# Mutations in a minibinder against a DUF2064 domain-containing protein

The starting design was a 69-residue minibinder directed at a DUF2064 domain-containing protein from an Actinomycetes bacterium. All structures and binding outcomes described here were computed, and experiments might show otherwise.

Target sequence: MSPGKKKQAIKAVVLVDAPAGSSLPALEGALPLDRREALSGALLRRTGEWAKSLTGMEPSVVEIGGLAAATAGAETVVIVRPALVRLSLDHAHDVRDDLAHGCGLVVGPTLTGGWYLLALSPVNQDLIQAAGDGTSGTAGSLLAAAQNVSGLEVGLLGAERDLVRPADVKAAQADPLVDLEISRLIT

Starting binder sequence: RDPRRARYRLSFKAEDNEDDDLTVIEIEDRYGDGPGTHRFVVVSDGFEPFFEALISLLADDYLEVVDED

Co-folded model of the target and the binder:
């Protein structure tokens, strides 16, 4: 936000599970297939809308194998997984705030040690590769790789619950802040 | 004071010597009300377990606050 600088465009990428079209298989014990399909679709749509509200442009939607290509050529990228029942404008504000304060990497970790969100400015393909697919343990691996980047400052956003186990569905059922659309699908 | 919004800034600094085996990790609470700035000295082979432990502590703090409601 320095005087005389143009604001850099942020490219948004939504990283979906591989293979594309997977419908939350880890929740088989908690939700029947038709509910898992509807929930997966709702999370993807809402995450895409969030990404569009952040950047003003439609996000690229890719599997892990397409992530390098989808982020190539961008200066600033936000990679978000359709993982959260409560992805909100507060998260967008926090990302922009950390980037504006000089963080070259912003990480939104999940309670299981994955991540729901990454921001990179400038794009760093080695860090993107180290970030993996955002599942359990990948946030720690990413942060360990980040310490090798000279001068890098990292913003660490609030931890969030993602829906990876039946217990996570029960927690979401009890959460009054979950959007009505999502709440109806997990009831 | 929403615990889900707890935010941190991490920075990495080499020690005063040129030994790459040691890194100082500074962790700053972005809300200003947290524990302030903490400094950890970590050997290079310890980074992944250190960050896994850090994430686990953040997850435990989140769950502990929610359960007390």
């Amino acid at each position: 936000m320095s005087p005389g600088k143009k604001k850099q465009a942020i490219k948004a990428v939504v990283l979906v599970d591989a293979p594309a079209g997977s419908s939350l298989p880890a929740l088989e014990g908690a939700l029947p297939l038709d509910r898992r399909e509807a929930l997966s679709g709702a999370l993807l749509r809402r995450t895409g809308e969030w990404a569009k509200s952040l950047t003003g442009m439609e996000p690229s939607v890719v599997e892990i194998g397409g992530l390098a290509a989808a982020t190539a050529g961008a200066e600033t990228v936000v990679i978000v997984r359709p993982a959260l029942v409560r992805l909100s404008l507060d998260h967008a504000h926090d990302v922009r705030d950390d980037l504006a304060h000089g963080c070259g990497l912003v990480v939104g970790p999940t309670l299981t040690g994955g991540w729901y969100l990454l921001a990179l400015s400038p794009v760093n393909q080695d860090l993107i590769q180290a970030a993996g697919d955002g599942t359990s343990g990948t946030a720690g691996s990413l942060l360990a790789a980040a310490q090798n980047v000279s001068g890098l400052e990292v913003g660490l956003l609030g931890a969030e619950r993602d829906l990876v186990r039946p217990a996570d569905v029960k927690a979401a059922q009890a959460d009054p802040l979950v959007d009505l659309e999502i709440s109806r699908l997990i009831t | 004071r929403d615990p889900r919004r707890a935010r941190y800034r991490l920075s990495f600094k080499a020690e005063d010597n040129e030994d790459d085996d040691l890194t100082v990790i500074e962790i700053e609470d972005r809300y200003g009300d947290g524990p302030g700035t903490h400094r950890f000295v970590v050997v290079s082979d310890g980074f992944e377990p250190f960050f896994e432990a850090l994430i686990s502590l953040l997850a435990d703090d989140y769950l502990e606050v929610v359960d007390e409601d």

The binder's first strand paired with a target strand, with Y8 and L10 making backbone hydrogen bonds to target L156 and V154. Its helix lay alongside, placing F47, F51, L54, I55, L58, A59 and Y62 against a largely nonpolar surface that included target P109, L111, L143, A144 and L156. Binder loop residues R7 and R30 formed salt bridges with the acidic patch made by target D94, D97 and D98. Each new design was compared with the baseline, the best design up to that point.

## R5→P

With R5→P, the binder was predicted to grip the target about as well as before. The loop arginine had only grazed target D90, H91, D94 and G158, and proline settled against G158. Binder R4 gained a salt bridge to target D94, while binder Y62 lost its hydrogen bond to target R86. In this pose R5 apparently had little to lose. The baseline was unchanged.

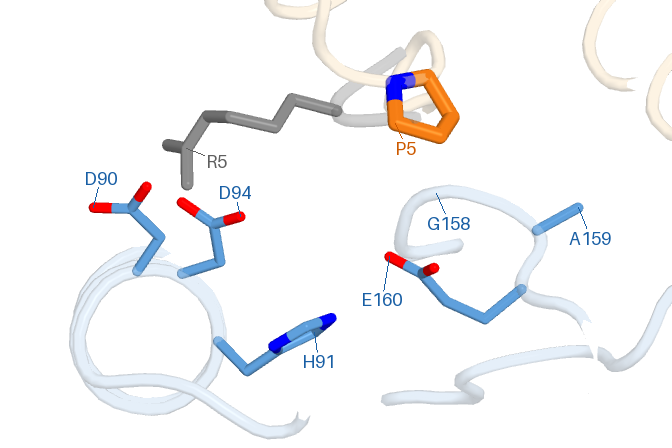
R5→P with target D90, H91, D94, G158, A159 and E160; in the close-ups, the old side chain is gray, the new one orange and target residues blue. In every panel, a dashed line is a polar contact in that particular model; the description keeps to bonds found in a majority of the models.

## A6→T and L10→W

When the binder took on A6→T and L10→W, its predicted engagement was impaired. No reliable pose emerged. A6, in a loop, had lightly brushed target residues 156 to 158, and L10 had hydrogen-bonded through its backbone to target V154. A bulky tryptophan may have crowded the paired strands, but its effect could not be separated from that of threonine. Neither was kept.

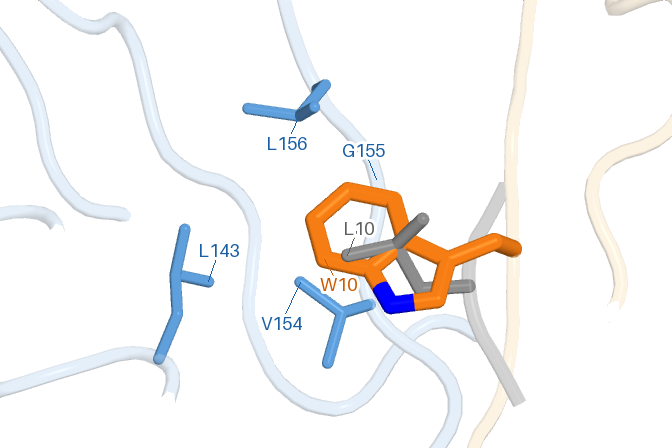
L10→W with target L143, V154, G155 and L156.

## L54→D

There was reason to expect that L54→D made binding weaker. L54 had reached from the binder helix to target L156, and with aspartate the complex could not be modelled with confidence. Burying a carboxylate against leucine means stripping away its water without supplying a polar partner, which probably explains the result. Leucine was retained.

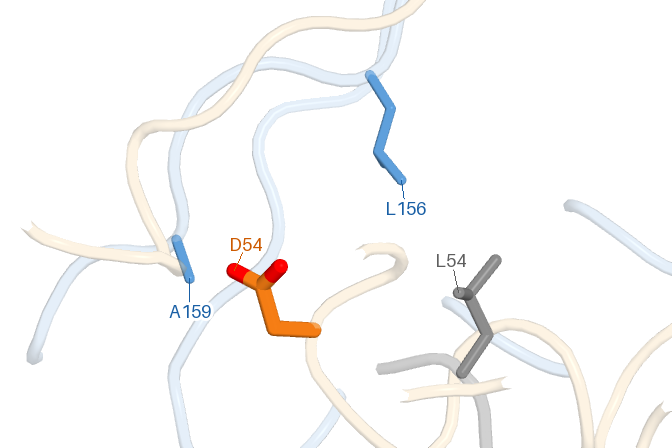
L54→D, laid onto the earlier design's pose, with target L156 and A159.

## S11→R

S11→R was evaluated for its effect on binding, and the prediction was neutral. The strand serine had rested against target E153, and arginine kept that contact while adding a salt bridge. Exposed ion pairs often yield little because water competes for both charges, and binder R9 already paired with E153. The mutation was not adopted.

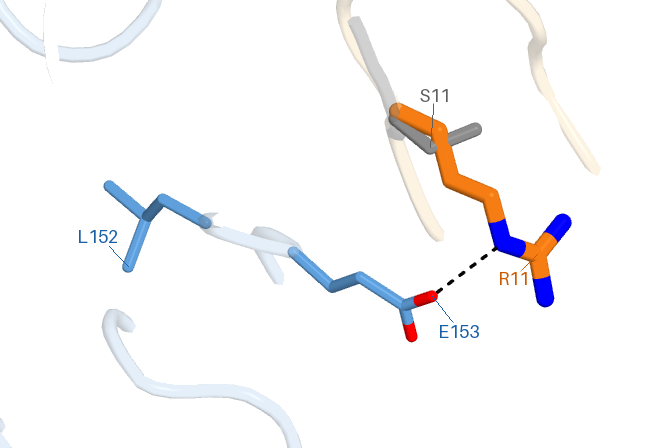
S11→R with target L152 and E153.

## F51→K

With F51→K, the binder gripped the target worse in the model. The phenylalanine had projected from the binder helix onto target L143 and A144, whereas the lysine design had no dependable placement. Exchanging a broad nonpolar ring for a flexible, charged chain presumably left that surface poorly covered. F51 stayed.

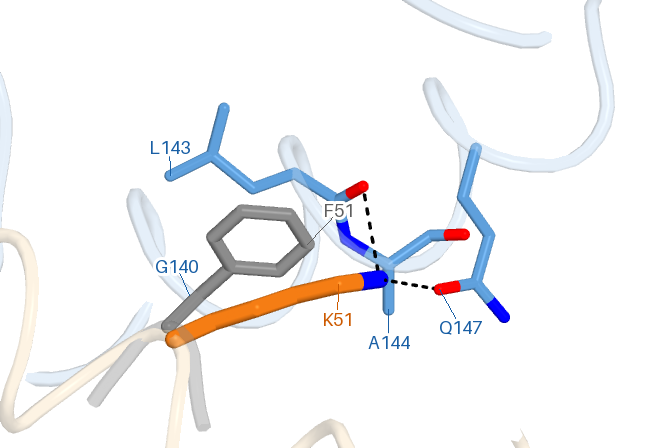
F51→K with target G140, L143, A144 and Q147.

## A59→S

Once the binder carried A59→S, its computed engagement was impaired. The alanine methyl group had touched target L111, and serine left the pose uncertain. A hydroxyl suits a leucine neighbor less well, and serine is also a poorer helix former, so either effect could have contributed. The design was set aside.

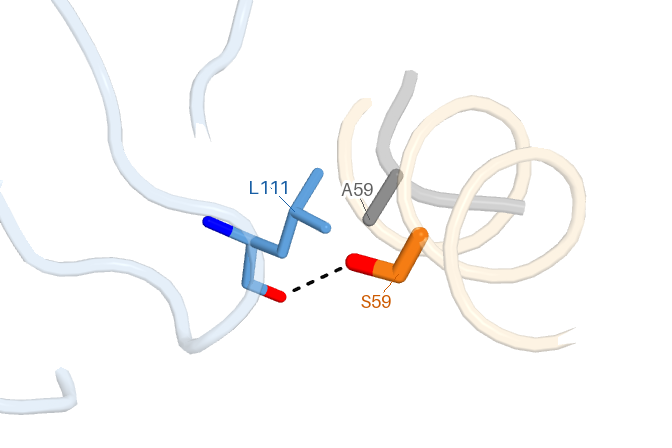
A59→S with target L111.

## S44→R

S44→R was expected to make binding stronger. Neither serine nor arginine at this loop position touched the target consistently, so direct contacts did not explain the gain.

Elsewhere, binder R9 gave up its salt bridge to target E153 and its hydrogen bond to the H101 backbone, forming a salt bridge to D98 and a different hydrogen bond to H101. Binder R7 stopped packing against target D94, and binder E28 came close to the similarly charged target E153. This design became the baseline.

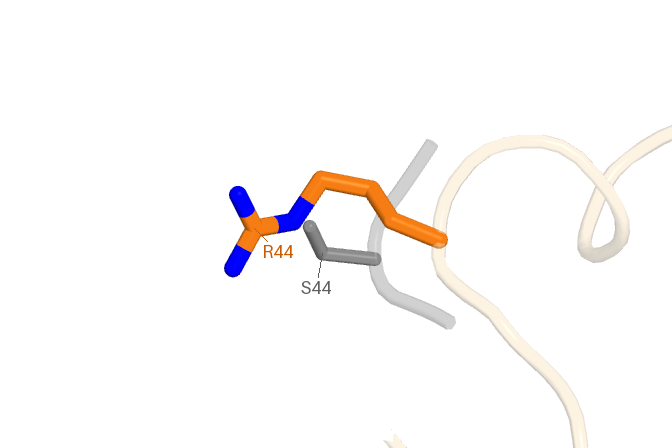
S44→R, with no target residue near enough to be drawn.

## R5→P, revisited

R5→P was evaluated again, now alongside R44, and the prediction was strongly unfavorable. In this baseline, R5 lay against target D90 and D94 and formed a salt bridge with D94. With proline, no credible pose was found. The contrast with the earlier neutral result suggested that the arginine mattered once it had engaged the acidic patch. R5 was retained.

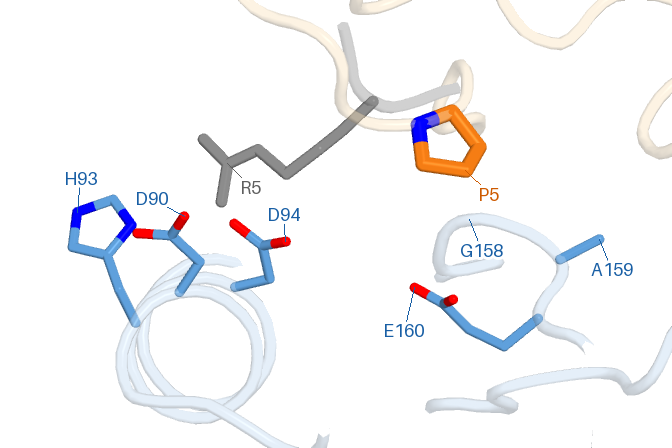
R5→P with target D90, H93, D94, G158, A159 and E160.

## L10→I and F47→L

With L10→I and F47→L, the binder was predicted to grip the target better. Isoleucine preserved the backbone hydrogen bond to target V154 and the packing on L156, although neither it nor binder F12 still packed on V154. In the helix, leucine covered target A144 and Q147 as phenylalanine had. Binder R7 regained its packing against target D94.

Branching at the β-carbon suits isoleucine to strands, and leucine is a good helix former, so each may have fitted its backbone better. Neither was tested alone, and both entered the baseline.

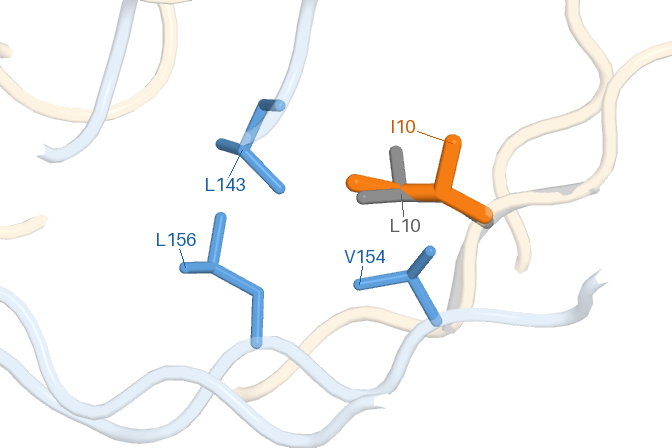
L10→I with target L143, V154 and L156.

## V66→F

When the binder took on V66→F, its modelled engagement was preserved. Valine, at the far end of the helix, had contacted target D175, whereas phenylalanine leaned on target R86. Binder R7 lost its salt bridge to target D98. The larger side chain seemed merely to trade one peripheral contact for another, and it was not carried forward.

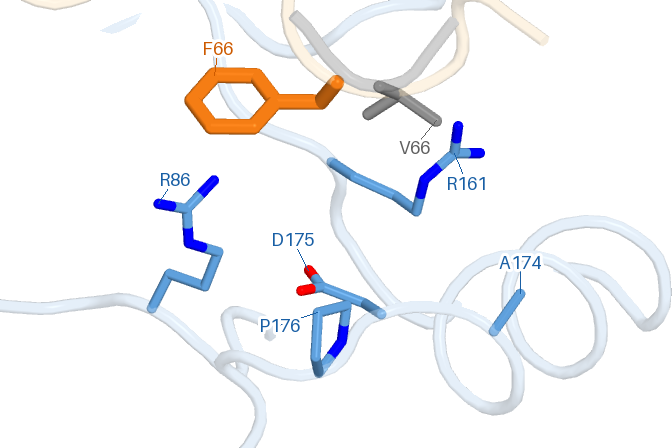
V66→F with target R86, R161, A174, D175 and P176.

## N17→T

There was reason to expect stronger binding from N17→T. This loop position had no stable contact with the target before or after. Binder R5 gained a hydrogen bond to the backbone of target A159, and binder T23 lost one to target Q147. Any benefit was probably indirect, since the contacts offered no clear cause. T17 joined the baseline.

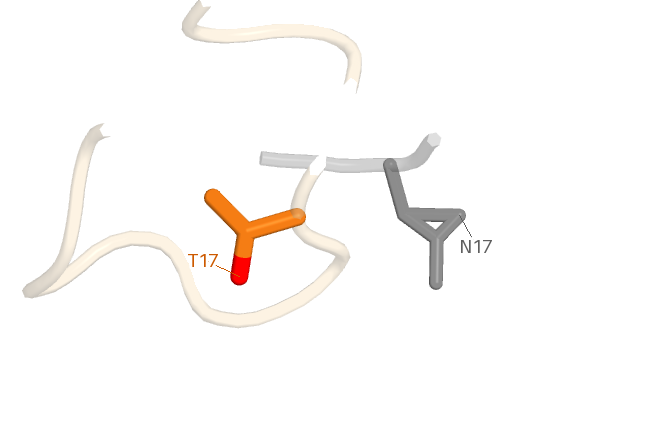
N17→T, with the old binder laid onto the new pose and no target residue near enough to be drawn.

## L47→E

For L47→E, the predicted effect on binding was strongly unfavorable. Leucine had covered target A144 and Q147, but glutamate only skimmed Q147. Binder R9 swung from target D97 and D98 back to E153, and binder R5 lost its hydrogen bond to target A159. Since phenylalanine and leucine had both packed here, the position appeared to need nonpolar bulk. L47 was kept.

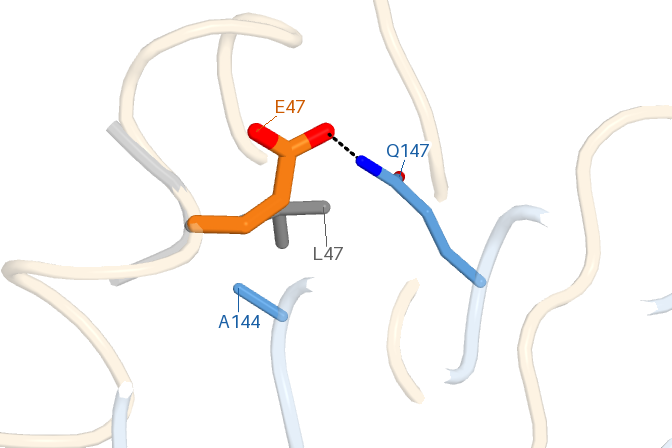
L47→E with target A144 and Q147.

## R5→A and A59→W

With R5→A and A59→W, the binder's predicted grip was far worse. R5 had sat near target R86, hydrogen-bonding to the A159 backbone and pairing with E160, and alanine made no lasting contact. Tryptophan kept the contact that binder A59 had with target L111 and extended to target A159, E160 and R161.

However, binder L54 and L58 both came off target L156, and binder I55 came off target A139. The large ring may have propped the helix away, though losing the arginine could also have contributed. Both mutations were dropped.

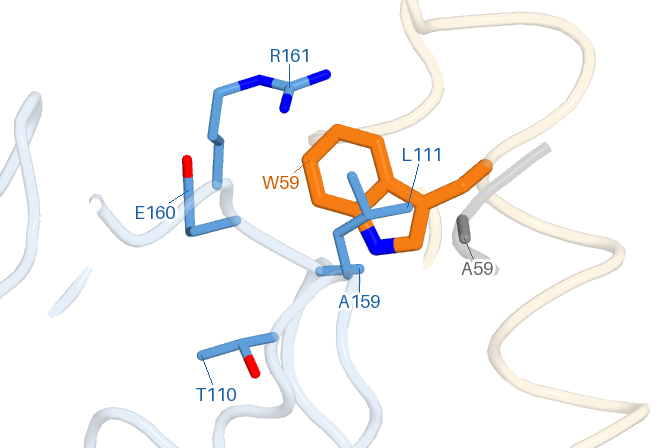
A59→W with target T110, L111, A159, E160 and R161.

## R30→E

With R30→E in the binder, engagement was predicted to be preserved. The loop arginine had formed salt bridges with target D97 and D98, and glutamate held no steady contact. Binder Y62 gained a hydrogen bond to target D175 and packing on D175 and L177. The charge reversal may have been tolerated because binder R7 and R9 served the same aspartates. The baseline kept R30.

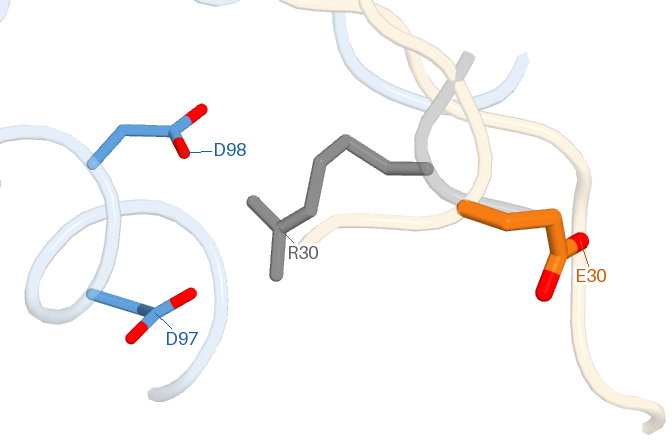
R30→E with target D97 and D98.

## F51→W and L63→Q

F51→W and L63→Q together were expected to make binding weaker. Tryptophan kept the packing on target L143 and A144 and added both packing and a hydrogen bond with Q147. Further along the helix, L63 had just reached target R161, and glutamine lost that contact.

The pose shifted, with binder R5 moving from target A159 to D90 and D94, and binder R7 releasing D94. The larger ring may have displaced the binder despite its added contacts, but the two mutations were not separated. Neither was adopted.

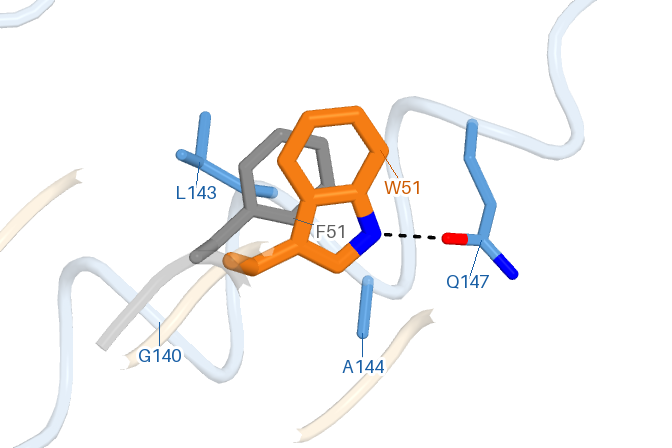
F51→W with target G140, L143, A144 and Q147.

## E48→L

E48→L was assessed for its effect on binding, and the computed result was neutral. The helix glutamate had touched and hydrogen-bonded to target S141, while leucine lay against G140. Binder L47 lost its packing on target A144, and binder R30 its salt bridge to target D98. The hydrogen bond thus seemed dispensable, and the baseline stood.

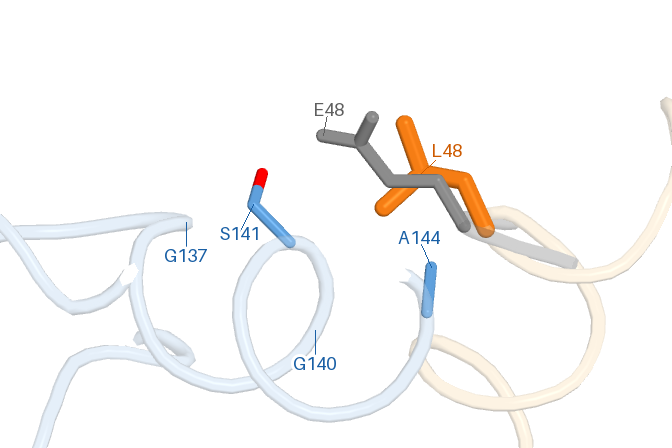
E48→L with target G137, G140, S141 and A144.

## L10→I, N17→T, S44→R and F47→L combined

The best design carried these four mutations. It was predicted to bind far better than the starting design, and its interface was modelled with confidence. In this complex, binder R44 hydrogen-bonded to target Q147, a contact not seen when the arginine was introduced.

Final binder sequence: RDPRRARYRISFKAEDTEDDDLTVIEIEDRYGDGPGTHRFVVVRDGLEPFFEALISLLADDYLEVVDED

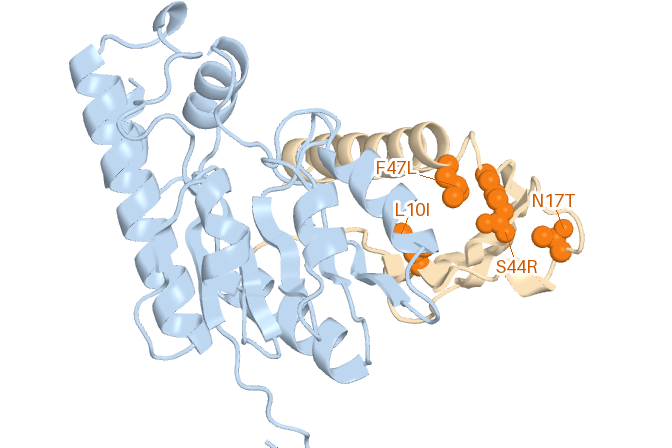
The whole final complex, with the target pale blue, the binder pale orange and side chains that differ from the start as orange spheres.

## What the target asks of a binder

The predictions favor a binder strand paired with target V154 and L156, here through I10 and Y8, beside a helix with a close-fitting nonpolar face. On that face they favor leucine at 47 and phenylalanine at 51 over target L143, A144 and Q147, leucine at 54 against target L156, and alanine at 59 against target L111. Binder I55, L58 and Y62 completed the surface but were not varied.

The predictions also favor arginines facing the target's acidic residues, with R7 and R9 at D94, D97 and D98, and R5 wherever it pairs with D94 or E160. R44 and T17 were favored without a clear structural reason, while positions 11, 30, 48 and 66 each tolerated the substitution tried.

They disfavor charge at 47, 51 or 54, serine at 59, and removal of an engaged R5. Tryptophan at 10, 51 or 59 also warrants caution, although each was tested only with a second mutation. Added contacts alone did not ensure better predicted binding.